Scientist: The target is a 2Fe-2S iron-sulfur cluster-binding protein from Bacillaceae.

Target sequence: MDTRRLTVGSLKERPAKPSVNVTAVEKGPTKVMKRKKPVPSIKVLQNNSVYKVIPKANQTLLDTALNQDQMLSFKCKKGTCGKCMVKVLNGMECLREPTIQEDKKLETKLNQGYRLACQAVVKGR

Starting binder: SLTFTAEAAGVKVTITITDPDGVITYDDYRAQVEAQGLSDDNKALLKELFDIWDDDDDPGKIDADDLRELLEAFAIVVEARNS

Modelled complex:
């Protein structure tokens, strides 16, 4: 019997709010994982699609993505309409702190990993 | 070995890394994805996500951290699609 965390999804009624579970079980001898430093990247979810953006210092996430043919949706570019909202799946550390516009528009969604691509600026070196 | 299980919206996927260096190749990943009776949409999503998490510096394989992140992304997308 595995010593893993189990979710018995087929036997439970889920609340309306989505839930996500990923667990890992280690078995046997496992060496310390040694990694080459990966190239930094930012992965975002928008409109049920995942996009990979290689950070370019001091550009907005939106501009960086569009320059890399990652065609994120947007409208106002001012942080007021919310059309450029993305969920950051990976690479949030590459982005500067949320702007005032992001705080106001996203509110608690910031705590859930959302950013406005037109307002989120990639950190400098 | 490391075994990762992701579950969302009644969908469950399990991927195992057996390499002692903590990496999995696309061929092994794909074989495991194909063996689980997943829908065609979910298999396509898992294959797309491998490509997104695959680092150009070491193509065709990802490490355990990448796999964890990839599977978290899979679960988030599946949940969103079934909401």
């Amino acid at each position: 019997m595995d010593t893993r965390r189990l979710t018995v999804g087929s036997l439970k009624e889920r609340p309306a709010k989505p839930s996500v579970n990923v667990t890992a079980v280690e078995k046997g001898p496992t060496k310390v994982m040694k990694r080459k430093k990966p190239v930094p990247s930012i992965k975002v979810l928008q409109n049920n699609s995942v996009y990979k953006v290689i950070p370019k210092a001091n550009q907005t996430l939106l501009d960086t993505a569009l320059n890399q043919d990652q065609m994120l949706s947007f409208k106002c570019k001012k942080g007021t309409c919310g059309k450029c909202m993305v969920k950051v799946l990976n690479g949030m550390e590459c982005l500067r702190e949320p702007t005032i516009q992001e705080d106001k528009k996203l509110e608690t969604k910031l705590n859930q990993g959302y950013r406005l691509a037109c307002q989120a600026v990639v950190k400098g070196r | 070995s490391l075994t990762f299980t992701a579950e969302a919206a009644g969908v469950k996927v399990t991927i195992t890394i057996t390499d002692p260096d903590g990496v999995i190749t696309y061929d092994d990943y794909r074989a495991q994805v194909e063996a689980q009776g997943l829908s065609d949409d979910n298999k396509a999503l898992l294959k797309e996500l491998f490509d997104i998490w695959d680092d150009d510096d070491d193509p065709g394989k990802i490490d355990a951290d990448d796999l964890r992140e990839l599977l978290e992304a899979f679960a988030i997308v599946v949940e969103a699609r079934n909401s």

All structures and binding effects here are computed predictions, untested by experiment.

The first mutant carries A8P, E48L and W53Y. The binder's A8 and E48 graze target S19 and V50, respectively, while W53 rests against target K43 and L89. Do these replacements strengthen binding?

Colleague: No, predicted binding gets much weaker, with no reliable bound arrangement. Proline may distort the binder's first strand, which pairs with a target strand, but the three effects cannot be separated. The starting binder remains our template.

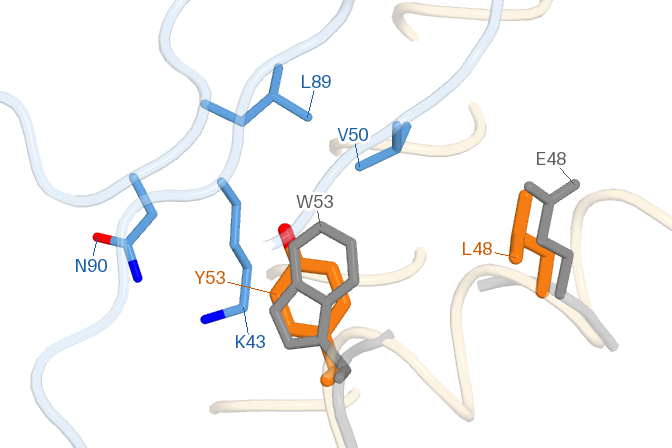
W53Y and E48L near target K43, V50, L89 and N90, with old side chains gray, new ones orange and target residues blue. Each close-up shows one of several predicted models, with close polar atoms joined by dashes; the text goes by what most predictions agree on, which may be fewer bonds.

Scientist: Binder A8 brushes target S19, and loop residue D21 brushes target K31. Gain, loss or no change from A8G with D21N?

Colleague: Essentially no change is predicted, so the template stays. G8 keeps its light contact, and binder N21 finds no steady partner. Some packing against target K52 and V22 disappears without evident cost.

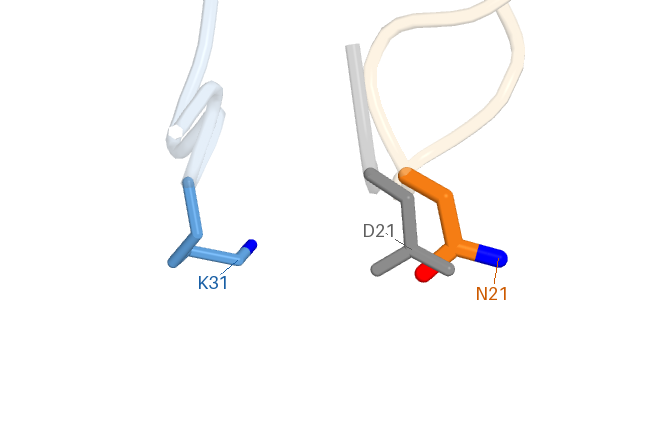
D21N beside target K31.

Scientist: In the binder's helices, L49 leans on target V50, E69 hydrogen-bonds to target N90, and A73 skims target L89. Does the L49N, E69I, A73S mutant outperform the template?

Colleague: No, it is predicted to underperform, and its placement is uncertain. Putting polar groups beside hydrophobic residues while removing a hydrogen-bonding side chain could explain that.

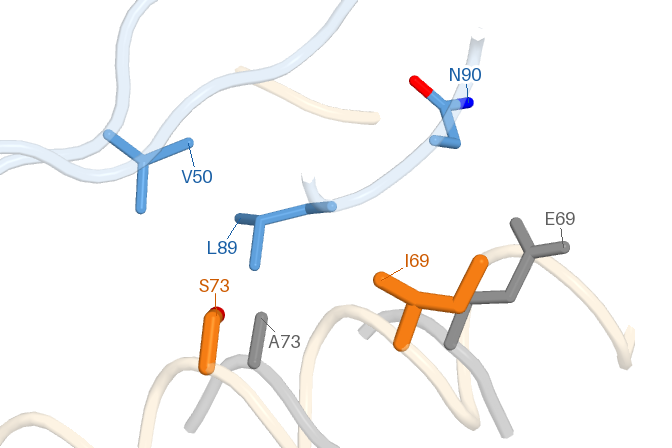
E69I and A73S with target V50, L89 and N90.

Scientist: Binder W53, in the second helix, lies against target K43 and L89, while loop residue D57 just reaches target K36 and V39. Up, down or flat: how does W53Y with D57Y affect binding?

Colleague: Up, by prediction, making this the template. Y53 keeps the contact with K43 and hydrogen-bonds to target N90, while Y57 settles against target K36 and P38. Binder E69 loses its bond to N90, and I52 its packing against target K52. Tyrosine plausibly suits this surface by offering both a ring and a hydroxyl, though neither replacement earns sole credit.

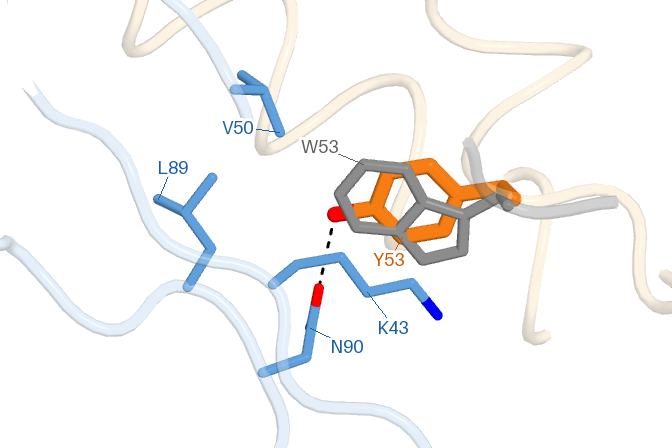
W53Y among target K43, V50, L89 and N90.

Scientist: On the binder's third helix, I76 contacts target V20, K87 and L89, and A80 grazes target N48. Does I76A with A80D compromise binding?

Colleague: No, it's a large predicted improvement and becomes the template. A76 retains only faint contacts, but D80 lies against target L45 and hydrogen-bonds to both the backbone and side chain of target N48, which binder V77 now also touches. That polar anchor may outweigh the lost packing and the lost bond between binder I52 and target K52.

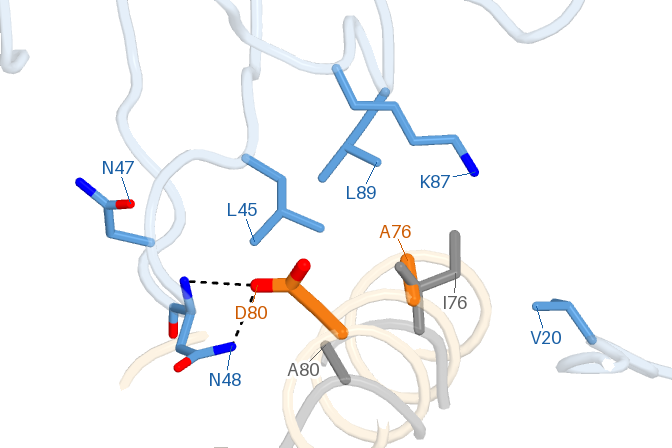
I76A and A80D with target V20, L45, N48, K87 and L89.

Scientist: In this template, Y57 only brushes target R35, and helical E72 rests on target V22. Does Y57I with E72M strengthen binding?

Colleague: No, modelled binding gets weaker. M72 still meets V22, and I57 lightly touches target K36, K37 and P38. These contacts do not clearly explain the decline.

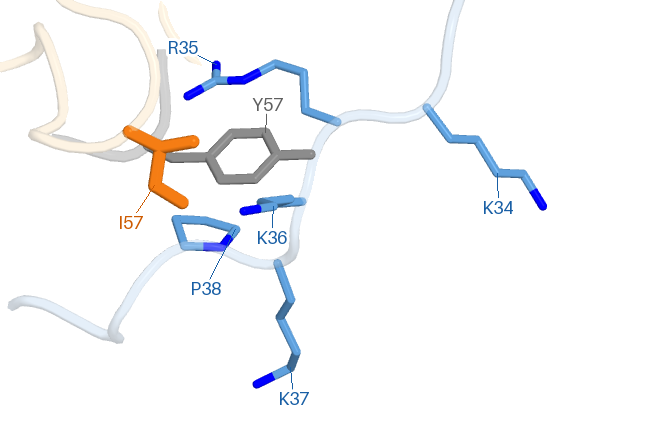
Y57I beside the target stretch from K34 to P38.

Scientist: Binder V11, in the second strand, has no steady partner. In the third helix, E69 skims target N90 and E79 sits against target S19. Gain, loss or no change from V11F, E69L and E79K?

Colleague: A predicted loss. L69 fits against N90, but neither F11 nor K79 holds a target contact. Target N48 loses binder V77 while gaining a hydrogen bond from R81. The charge reversal at 79 may be unwelcome on this lysine-rich target.

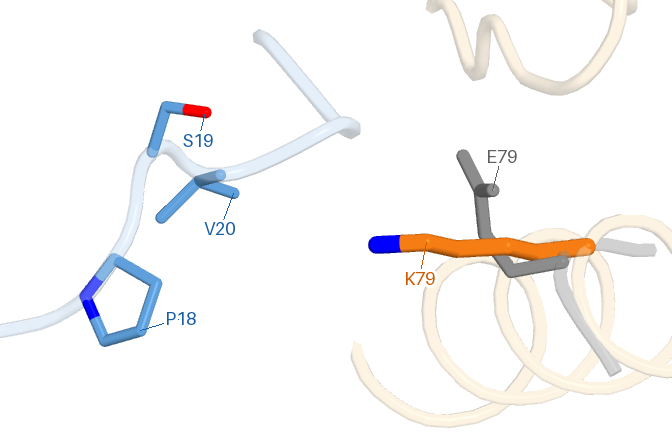
E79K near target P18, S19 and V20.

Scientist: F4, on the binder's first strand, covers target A24, while loop residue G10 has no lasting contact. Does F4I with G10I outperform the template?

Colleague: No, they are expected to perform alike, so the template stays. I4 still covers A24, and I10 grazes target P15. The binder shifts, gaining packing at target K36 and N90 but losing the backbone bond from its S1 to target K27, perhaps an even trade.

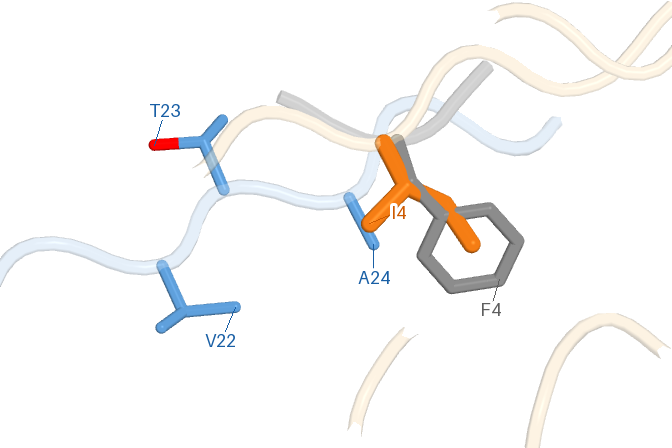
F4I opposite target V22, T23 and A24.

Scientist: Binder Y53 contacts target K43 and hydrogen-bonds to target N90. In the binder's loops, P20 skims target T30, K31 and V32, and D58 has no regular partner. Do P20K, Y53K and D58Q compromise binding?

Colleague: Yes, severely in the prediction, which yields no trustworthy complex. Adding two lysines and removing an acid probably brings repulsion from the target's lysines, besides sacrificing the tyrosine ring.

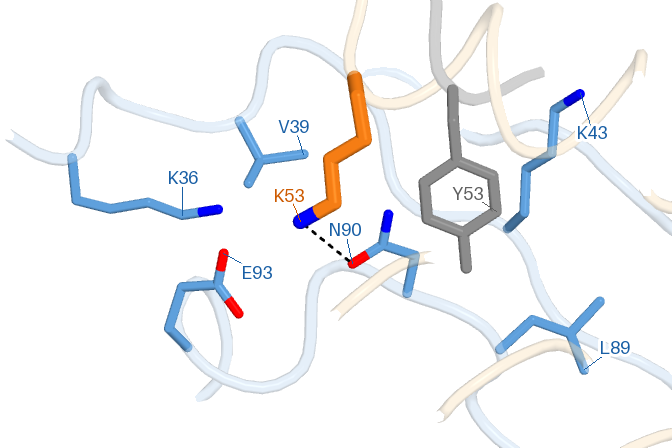
Y53K with target K43, L89, N90 and E93.

Scientist: Binder E7 pairs backbone to backbone with target N21, Y53 engages target K43 and N90, and E69 brushes that same N90. Do E7P, Y53L and E69L strengthen binding?

Colleague: No, computed binding gets far weaker, and the binder has no clear placement. Proline lacks the backbone NH used in strand pairing, and leucine lacks tyrosine's hydroxyl, so either could contribute.

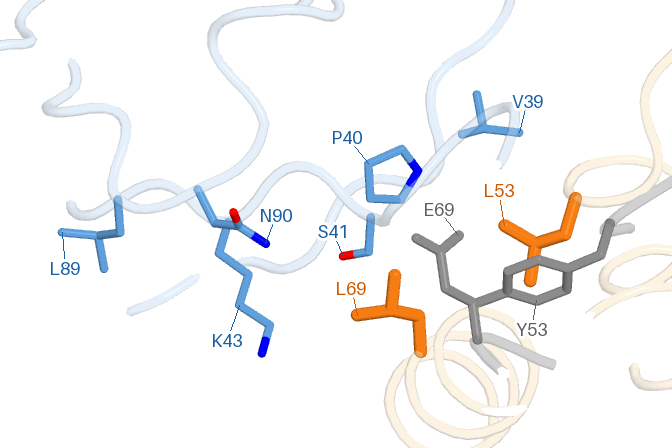
Y53L and E69L near target K43, L89 and N90.

Scientist: On the binder's first strand, L2 lies against target E26, and in its second helix I52 meets target K43 and V50. Gain, loss or no change from L2I with I52F?

Colleague: A large predicted loss, without a dependable bound structure. Both replacements remain hydrophobic, so shape is the likelier problem. The phenyl ring might crowd its neighbors, although altered branching at position 2 could also matter.

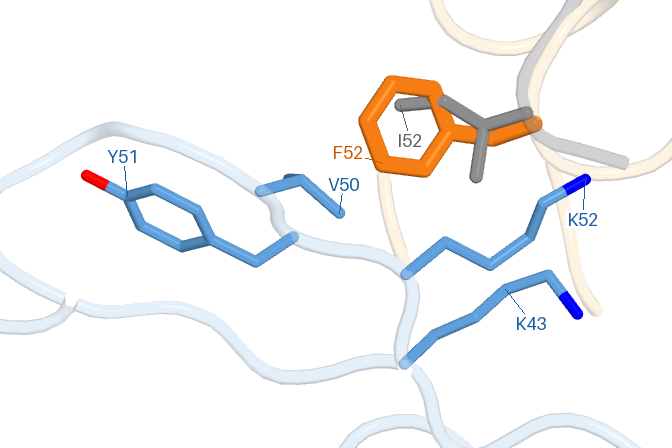
I52F beside target K43, V50, Y51 and K52.

Scientist: Binder F4 covers target A24, and A76 lightly touches target V20, L45 and L89. Does F4G with A76D outperform the template?

Colleague: No, it is predicted to underperform badly, with no convincing fit. Glycine may loosen the pairing strand, while aspartate would bring a charge into a hydrophobic patch.

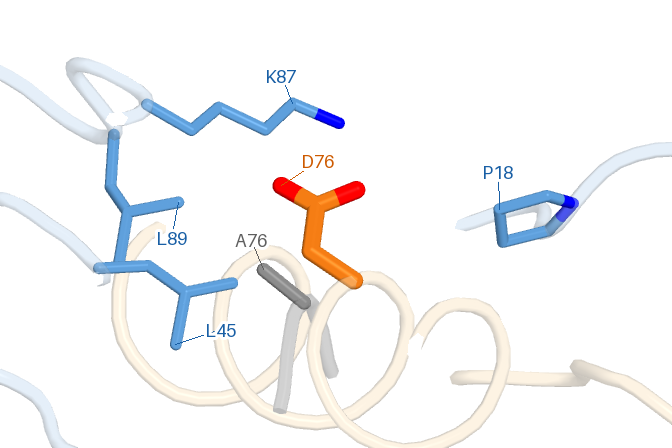
A76D among target P18, L45, K87 and L89.

Scientist: In the binder's loops, D21 grazes target V32 and M33, and D54 grazes target K52. D63, on the fourth strand, lacks a steady contact. Up, down or flat with D21N, D54G and D63Y?

Colleague: Up in the predictions, and this becomes the template. Binder N21 packs against target M33 and bonds with it backbone to backbone, while Y63 lies along target M33 and K34. G54 has no stable partner, but nearby D56 now bonds to the backbone of target V39 and forms a salt bridge with target K52. Glycine may let that loop adjust. D21N brought no gain alongside A8G, so any benefit from it seems to depend on context.

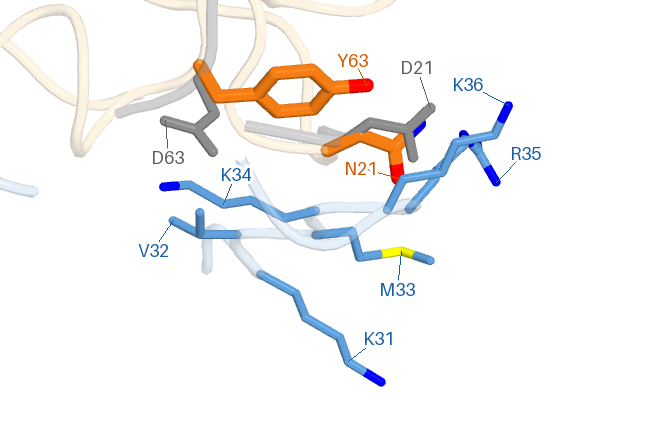
D21N and D63Y along the target loop from K31 to K36.

Scientist: Binder D56 now holds target V39 and K52, and D80 holds target L45 and N48. Does D56L with D80T compromise binding?

Colleague: Yes, predicted binding falls sharply. L56 still touches V39 but loses the hydrogen bond and salt bridge, and T80 scarcely reaches L45 and N48. Binder Y57 also loses a bond to target K37, and A75 its contact with target N21. One or both carboxylates probably provide anchoring that packing cannot replace.

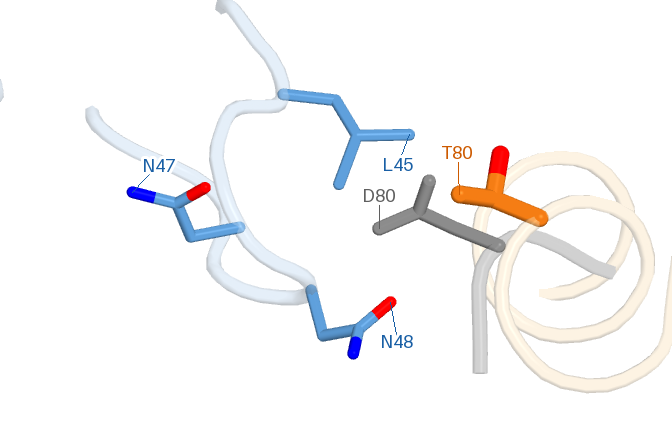
D80T near target L45, N47 and N48.

Scientist: A6, on the binder's first strand, skims target N21 and V22, and helical V77 rests against target N48. Does A6Y with V77K strengthen binding?

Colleague: No, binding is expected to be much weaker, and no reliable arrangement emerges. Tyrosine may be too bulky beside the paired strands, or lysine may disturb the region around N48.

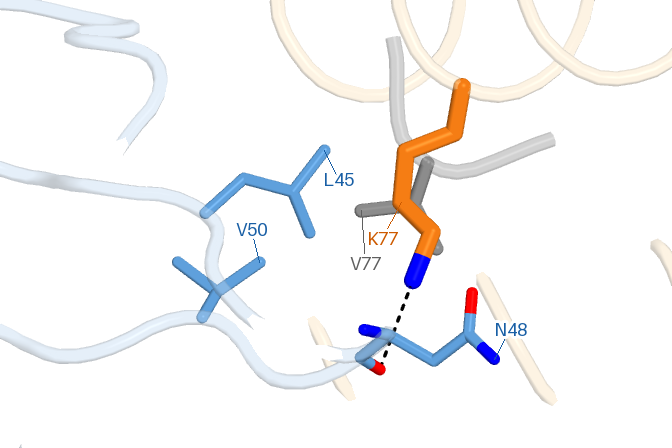
V77K with target L45, N48 and V50.

Scientist: On the binder's third helix, L71 contacts target V22, while A76 just reaches target L45 and L89. Gain, loss or no change from L71S with A76Y?

Colleague: No appreciable change is predicted, so neither is kept. S71 still meets V22, and Y76 spreads over target V20, K87 and L89. Binder A8 and A75 also gain contact with V20. The added packing may merely offset the loss of leucine's bulk.

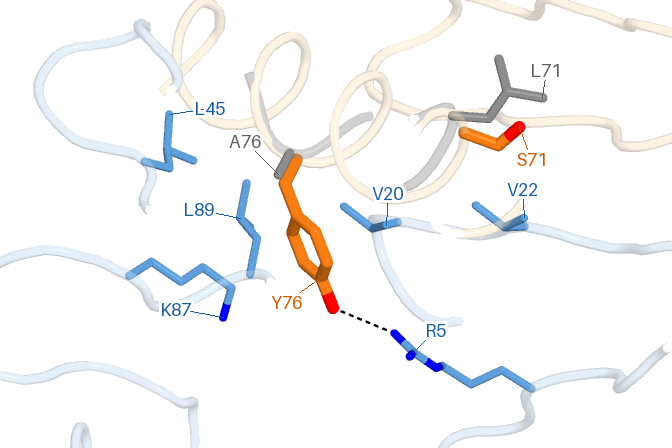
A76Y and L71S with target V20, V22, K87 and L89.

Scientist: Which design comes out best overall?

Colleague: The template carrying D21N, W53Y, D54G, D57Y, D63Y, I76A and A80D. It is predicted to bind far better than the start, with a confidently modelled interface.

Final binder: SLTFTAEAAGVKVTITITDPNGVITYDDYRAQVEAQGLSDDNKALLKELFDIYGDDYDPGKIYADDLRELLEAFAAVVEDRNS

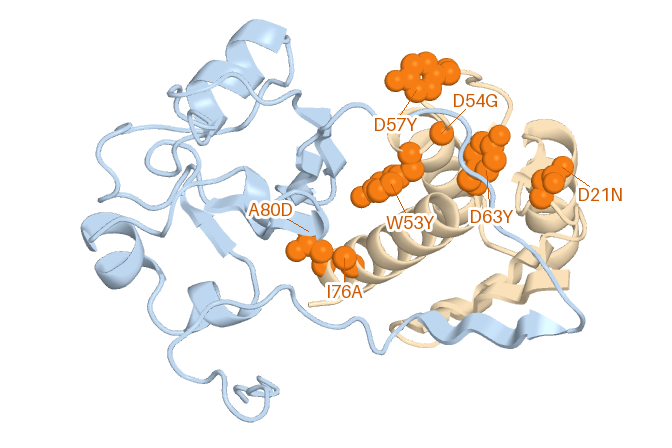
The final complex, with the target pale blue, the binder pale orange and side chains that differ from the start as orange spheres.

Scientist: What does this target want from a binder?

Colleague: The predictions favor strand pairing through the backbones of binder S1, T3, T5 and E7 with target K27, V25, T23 and N21, supplemented by bonds from binder P20 and N21 to target K31 and M33. They favor tyrosines at binder positions 53, 57 and 63, lying along target lysines, with Y53 also bonding to target N90. Aspartates suit binder position 56, facing target V39 and K52, and position 80, facing target N48. Aliphatic side chains at binder 49 and 52 cover target V50.

There is some latitude, since binder position 4 accepts phenylalanine or isoleucine and 76 accepts alanine or tyrosine, but extra contacts alone do not ensure a predicted gain. The predictions disfavor mutants that put proline in the pairing strand, strip the side chain at 4, add bulk at 6 or 52, place an acid at 76, remove the aspartate anchors or add lysines at the interface. Because every mutant combines replacements, each of these preferences remains an inference.